Engineer: A phenylalanine sits among the charged side chains of a helix on our target, a PASTA domain-containing protein from Pseudomonas.

The target sequence is: MRKLRSIETVGLSVQEILSEFNERAGEFGVTEENLVSVNVTPPSNPIKILDGDKTKDARVQVTIIYWSDR

The starting minibinder, 78 residues long, is: SVPLSDKARDIVYWIAEIVISFAEESRDLADSEQAFLDKLEADLRTVFTRRLPVHGVNLTPEEIDIVAKEIVELYKNQ

Folding the sequences together gives this model.
């Protein structure tokens, strides 16, 4: 049964995040058919980073939602 | 060990967050915690090699290896 899953990260630019996502989409099983949305927002729920204060300096948050068999 | 300006260090940590976030999504696919951490280190080296020059952060392969290992250690201690 398929489930909705989300990947959330923060960074300097949407293009940079999406470029790295495109390199790894096969690892997640994400395809054009199971992708639901790519949402870009200001950082609002910082992902824990090695130094917890660094997420407050991130410029964008990207949330990728997709259907997954996992 | 690797001397980084404050700006370069911030860039390294922002890029590391992207890599860590994506690694966390596939954590359940790793055979063990050590296999997960080994892949994370390898991914950090690959992404730093590709991305740091875009931001004007020019590290040698040896320096990238050291930084990647340091970040994995920091991640383990979170």
């Amino acid at each position: 049964m398929r489930k909705l899953r989300s990947i959330e990260t923060v960074g300097l630019s949407v293009q940079e995040i999406l470029s790295e996502f495109n390199e790894r989409a096969g690892e997640f099983g994400v395809t054009e058919e199971n992708l639901v949305s790519v949402n870009v927002t200001p950082p609002s729920n910082p992902i824990k980073i090695l130094d917890g204060d660094k997420t407050k300096d991130a410029r964008v948050q990207v949330t990728i939602i997709y259907w997954s068999d996992r | 060990s690797v001397p980084l300006s404050d700006k370069a260090r911030d860039i390294v940590y922002w890029i590391a967050e992207i890599v860590i976030s994506f690694a966390e999504e596939s954590r359940d696919l790793a055979d063990s915690e050590q296999a997960f951490l080994d892949k994370l280190e390898a991914d950090l080296r690959t992404v730093f090699t590709r991305r740091l020059p875009v931001h004007g952060v020019n590290l040698t392969p040896e320096e990238i290896d050291i930084v990647a290992k340091e970040i994995v250690e920091l991640y383990k201690n979170q």

How do they meet?

Analyst: That residue, target Phe28, lies against the binder's first helix, while the second helix faces target Glu16, Glu20 and Arg24. These structures and all the binding effects are predictions, however plausible, and none is measured. Each design is compared with the reference, the best design so far.

Engineer: What does binder Phe22 to Leu do?

Analyst: The ring rests against target Ile7, Glu20, Phe21, Arg24 and Phe28. With Leu, predicted binding is far weaker. No reliable bound arrangement emerges, which suggests that this version of the binder depends on the ring's broad contact.

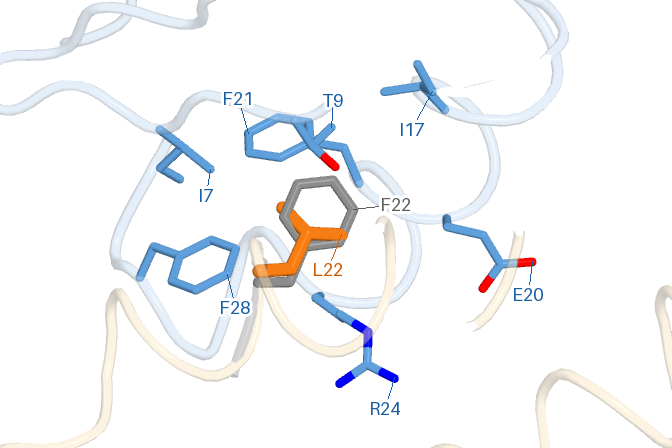
Binder Phe22 to Leu, overlaid on the reference pose, with the old side chain gray, the new one orange and target residues including Ile7, Phe21 and Phe28 blue. The close-ups each come from a single predicted structure, whose polar contacts are dashed; only those that persist from model to model count as bonds in the text.

Engineer: And binder Glu25 to Val?

Analyst: Glu25 forms salt bridges with target Arg5 and Arg70, hydrogen-bonds to Tyr66 and touches Ile7 and Phe28. Predicted affinity decreases sharply. The complex is too uncertain to interpret, but Val branches close to the backbone and may suit this helical position poorly.

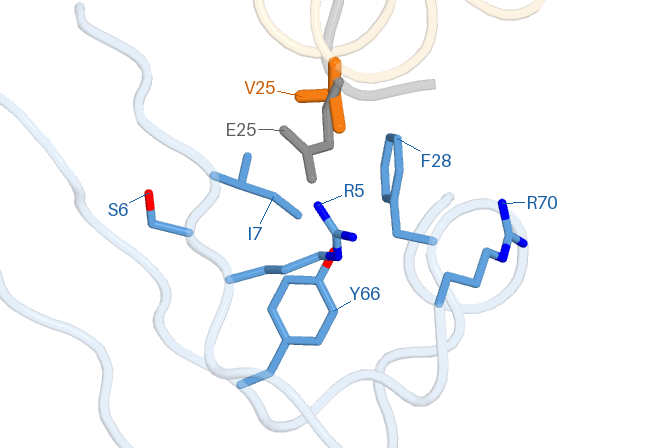
Binder Glu25 to Val, near target Arg5, Ile7, Phe28, Tyr66 and Arg70.

Engineer: What about Phe22 to Trp with Lys39 to Arg in the binder?

Analyst: Phe22 occupies the patch around target Phe28, while Lys39, on the second helix, pairs with target Glu27 near Arg24. Predicted binding is much weaker, with no dependable placement. Trp may be too bulky, though the two effects cannot be separated.

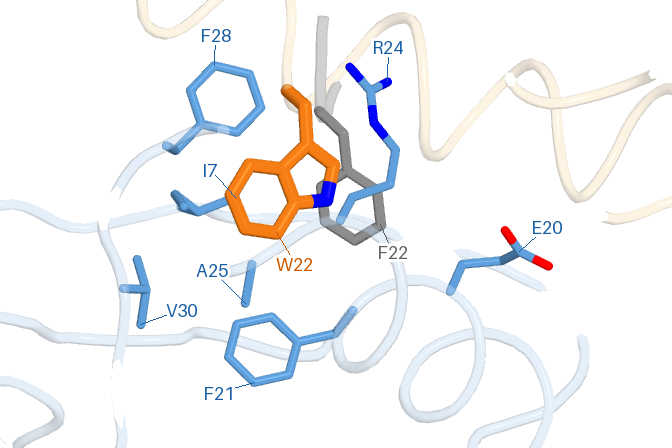
Binder Phe22 to Trp, among target Ile7, Phe21, Arg24 and Phe28.

Engineer: How does the binder fare with Ile15 to Met and Asp28 to Asn?

Analyst: Both lie in the first helix, where Ile15 has no consistent target contact and Asp28 pairs with target Arg70. There is a large decrease in predicted affinity, and the docking is uncertain. Losing the charge pair or disturbing the binder's own packing could be responsible.

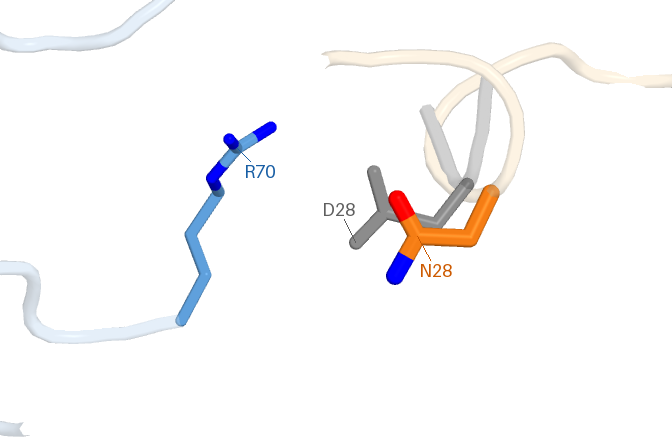
Binder Asp28 to Asn, overlaid on the reference pose beside target Arg70.

Engineer: Suppose we change binder Ile18 to Asn.

Analyst: Ile18 leans from the first helix onto target Ile17 and Glu20. Predicted binding becomes far weaker, leaving no trustworthy complex. A short polar amide is probably a poor partner for the hydrocarbon parts of those side chains.

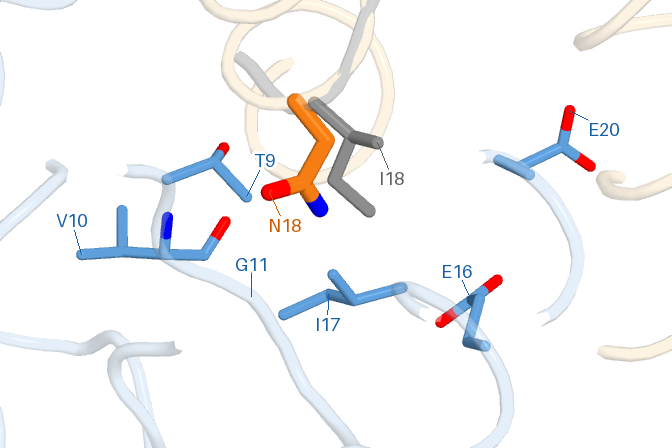
Binder Ile18 to Asn, overlaid on the reference pose near target Ile17 and Glu20.

Engineer: And Ile18 to Met at the same position?

Analyst: Again the outgoing Ile touches target Ile17 and Glu20. Predicted affinity increases, and this design becomes the reference. Met keeps the same partners, so the contacts alone do not explain the gain. Its flexible, unbranched chain may fit them more comfortably.

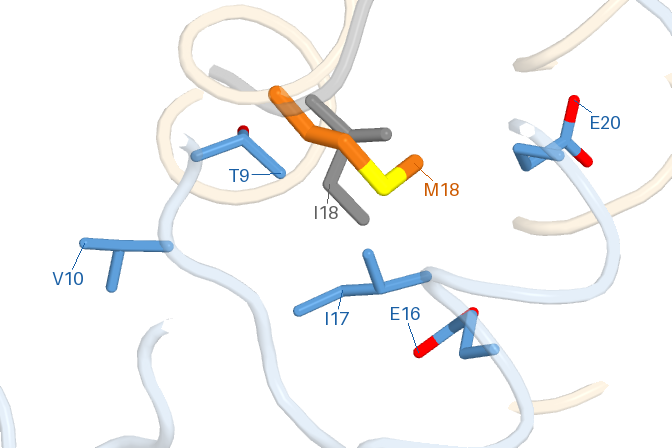
Binder Ile18 to Met, near target Thr9, Ile17 and Glu20.

Engineer: What follows from binder Ile20 to Phe with Ser21 to Tyr?

Analyst: On the first helix, Ile20 contacts target Ile49 and Leu50, and Ser21 hydrogen-bonds to target Thr9. The pair gives much weaker predicted binding. The binder has no convincing position, perhaps because one or both new rings crowd a close approach.

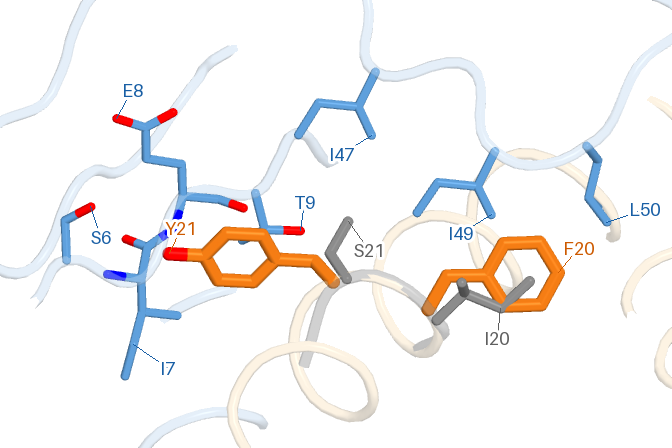
Binder Ile20 to Phe and Ser21 to Tyr, overlaid on the reference pose near target Thr9, Ile49 and Leu50.

Engineer: What about binder Glu25 to Ala and Ser26 to Ala?

Analyst: Both touch target Phe28, and Glu25 also reaches target Ile7, Tyr66 and Arg70. Predicted binding is stronger, so both replacements join Met18 in the reference. The alanines still touch Phe28, and Ala25 retains Ile7 and a backbone hydrogen bond to Arg70, while binder Asp28 gains a salt bridge with target Arg5. Small, helix-favoring side chains may suit this nonpolar patch enough to offset Glu25's lost polar contacts, but neither replacement can be credited alone.

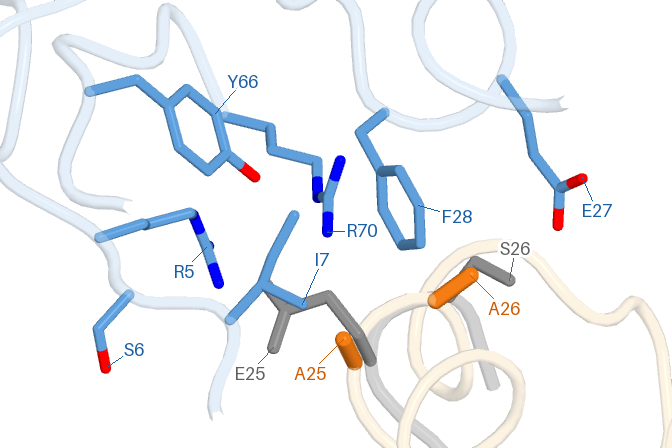
Binder Glu25 to Ala and Ser26 to Ala, near target Ile7, Phe28, Tyr66 and Arg70.

Engineer: How do binder Phe22 to Tyr and Ala25 to Phe compare?

Analyst: The outgoing residues share target Ile7 and Phe28. Predicted affinity decreases steeply, and the bound structure is unresolved. An added hydroxyl, a much larger neighbor, or both may overfill that space.

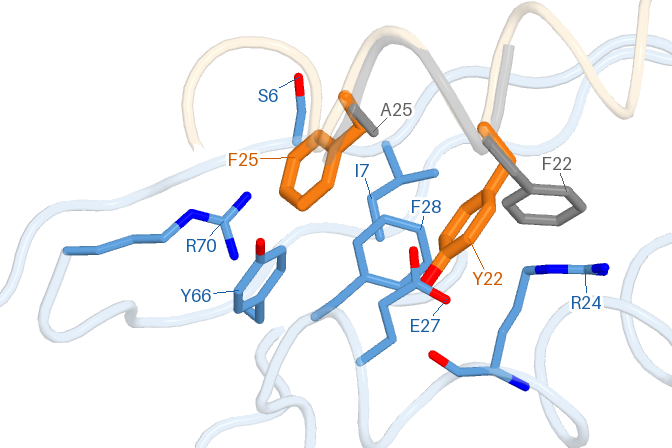
Binder Phe22 to Tyr and Ala25 to Phe, overlaid on the reference pose near target Ile7, Arg24 and Phe28.

Engineer: What does binder Met18 to Leu do?

Analyst: Met18 lies against target Ile17 and Glu20. Leu makes predicted binding weaker, so Met stays. Leu reaches both partners too, which suggests that shape matters here beyond being nonpolar: both branched side chains, Ile and Leu, trail Met.

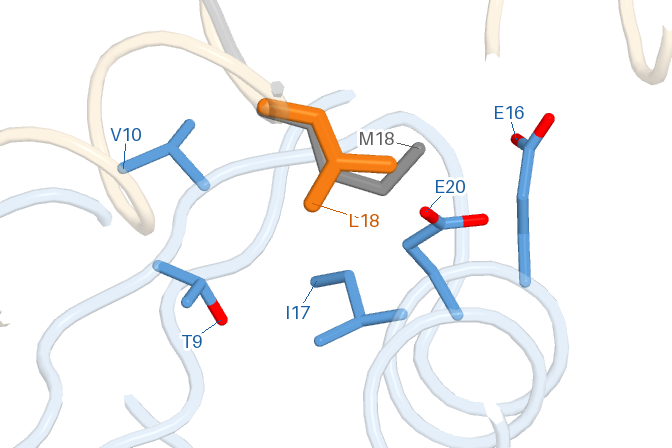
Binder Met18 to Leu, near target Thr9, Ile17 and Glu20.

Engineer: And binder Phe22 to Glu?

Analyst: The ring now contacts target Ile7, Thr9, Glu20, Phe21, Arg24 and Phe28. Predicted affinity decreases greatly. There is no reliable complex to inspect, but burying a negative charge among nonpolar groups, close to target Glu20, is probably costly.

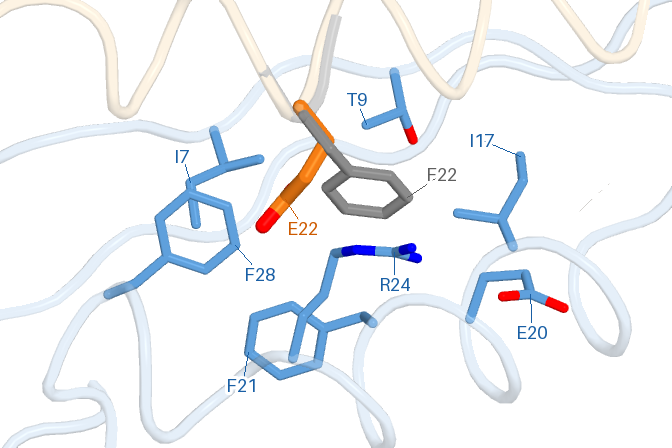
Binder Phe22 to Glu, overlaid on the reference pose among target Ile7, Glu20, Phe21 and Phe28.

Engineer: What happens with binder Glu24 to Phe and Leu29 to Asn?

Analyst: Along the first helix, Glu24 only grazes target Ile49, and Leu29 rests on target Arg70. This design has weaker predicted binding. Phe24 finds no lasting partner, Asn29 hydrogen-bonds to the backbone of target Glu27, and binder Asp28 loses its bridge to target Arg5. The new bond may not repay the lost contacts, though either replacement could be responsible.

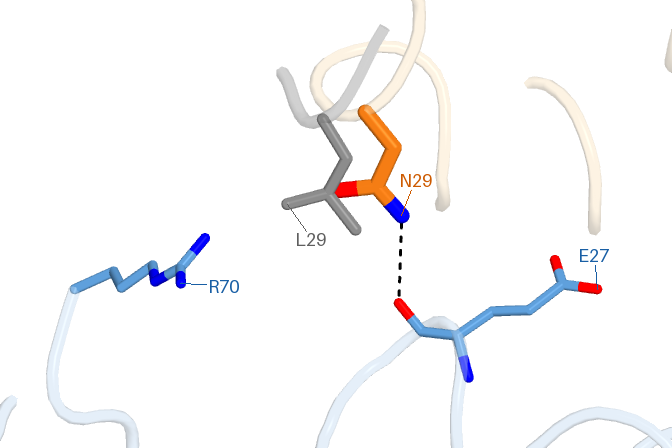
Binder Leu29 to Asn, near target Glu27 and Arg70.

Engineer: What does binder Phe22 to Leu do in the current reference?

Analyst: The ring still spans the patch formed around target Ile7, Phe21 and Phe28. This time predicted affinity is about unchanged, and the reference keeps Phe. Leu touches target Thr9, Glu20, Arg24 and Phe28, while binder Met18 extends to target Glu16. Since the same replacement is so costly in the starting design, Met18 and the two alanines may together make the interface less dependent on the ring.

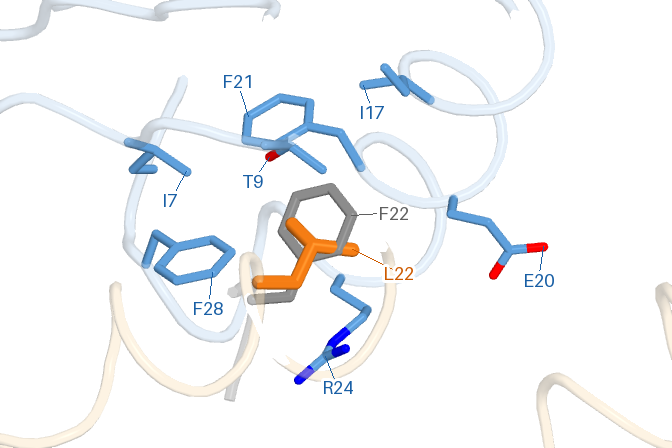
Binder Phe22 to Leu, among target Thr9, Glu20, Arg24 and Phe28.

Engineer: And binder Phe22 to Tyr alone?

Analyst: Phe22 starts in that same patch beside target Phe21 and Phe28. Far weaker predicted binding results. The binder shifts, Tyr22 has no stable target contact, and binder Arg51 loses its salt bridge with target Glu16. The site apparently cannot accommodate the hydroxyl, which could also account for the earlier result with Ala25 to Phe.

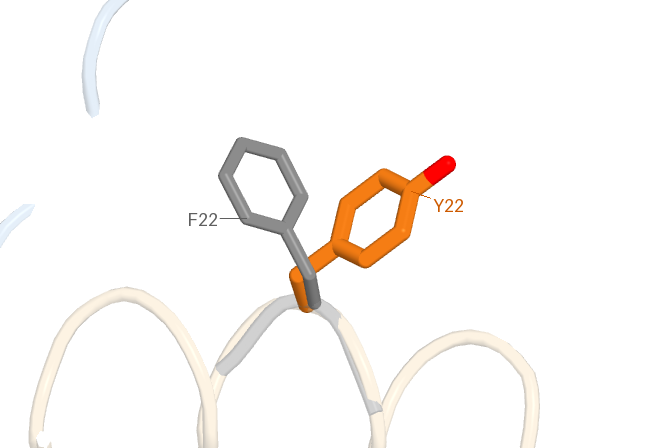
Binder Phe22 to Tyr, with the old binder overlaid on the new pose.

Engineer: How about binder Trp14 to Thr?

Analyst: Trp14, earlier in the first helix, touches target Leu12 and Thr55. Predicted affinity increases, and Thr14 enters the reference. It sits against target Gly11, Leu12 and Arg59. Binder Ile15 now reaches Leu12 too, and binder Ser21 hydrogen-bonds to target Thr9 and the backbone of Glu8. Removing the bulky ring probably lets the helix settle against this strand.

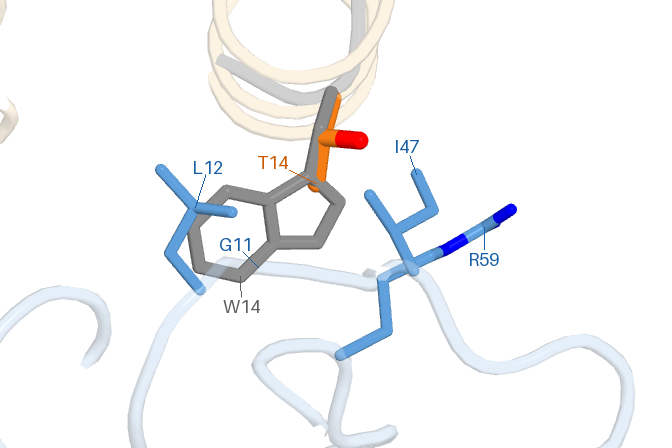
Binder Trp14 to Thr, with the old binder overlaid on the new pose near target Gly11, Leu12, Ile47 and Arg59.

Engineer: And binder Arg50 to Lys?

Analyst: Arg50, on the second helix, pairs with target Glu20 but lies near the like charge of target Arg24. Predicted binding stays about the same, so Arg remains. Lys bridges to target Glu20 and Glu23, suggesting that either positive side chain serves.

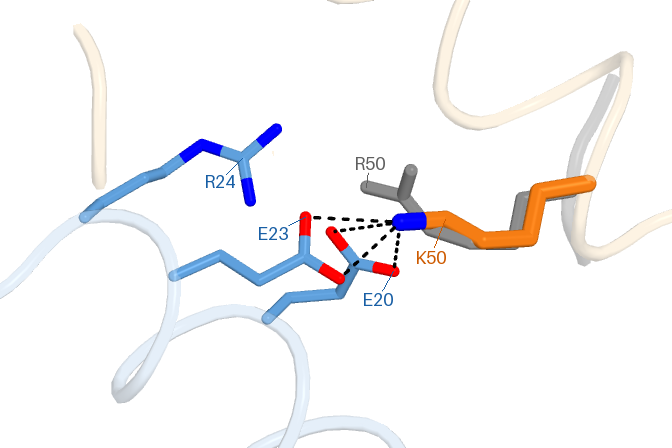
Binder Arg50 to Lys, near target Glu20, Glu23 and Arg24.

Engineer: Which design ranks best overall?

Analyst: The one carrying Trp14 to Thr, Ile18 to Met, Glu25 to Ala and Ser26 to Ala. Its predicted binding is far stronger than the starting design's, and its interface is modelled with confidence.

Its sequence is: SVPLSDKARDIVYTIAEMVISFAEAARDLADSEQAFLDKLEADLRTVFTRRLPVHGVNLTPEEIDIVAKEIVELYKNQ

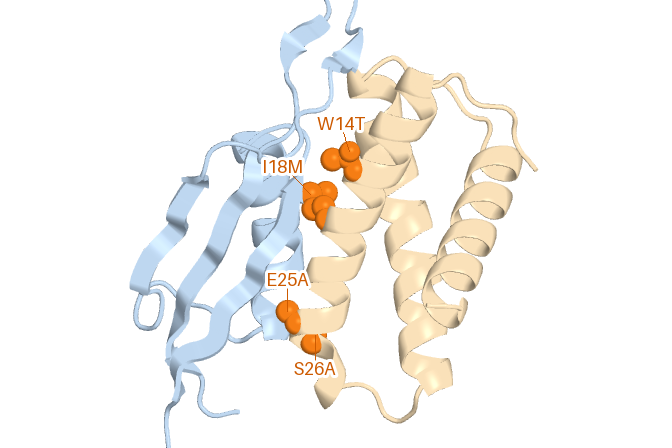
The whole final complex, with the target pale blue, the binder pale orange and side chains that differ from the start as orange spheres.

Engineer: What does this target want from a binder?

Analyst: The predictions favor a helix with a closely fitted, mostly nonpolar face. On the binder, that means Phe22 against target Ile7, Phe21 and Phe28, flexible Met18 against target Ile17 and Glu20, compact Thr14 by target Leu12, and the alanine pair at 25 and 26 over Phe28. The favored design also retains Ser21 for hydrogen bonds to the target strand, Asp28 and Leu29 beside target Arg70, and positive residues at 39, 50 and 51 facing the target's glutamates.

They disfavor Tyr or Glu at binder position 22, Asn or Leu at 18, Val at 25 and Trp at 14, while Leu22 is tolerated only in an improved background. Larger rings at 20, 21, 22 and 25 also warrant caution, although the evidence on Phe20, Tyr21, Trp22 and Phe25 comes only from paired replacements.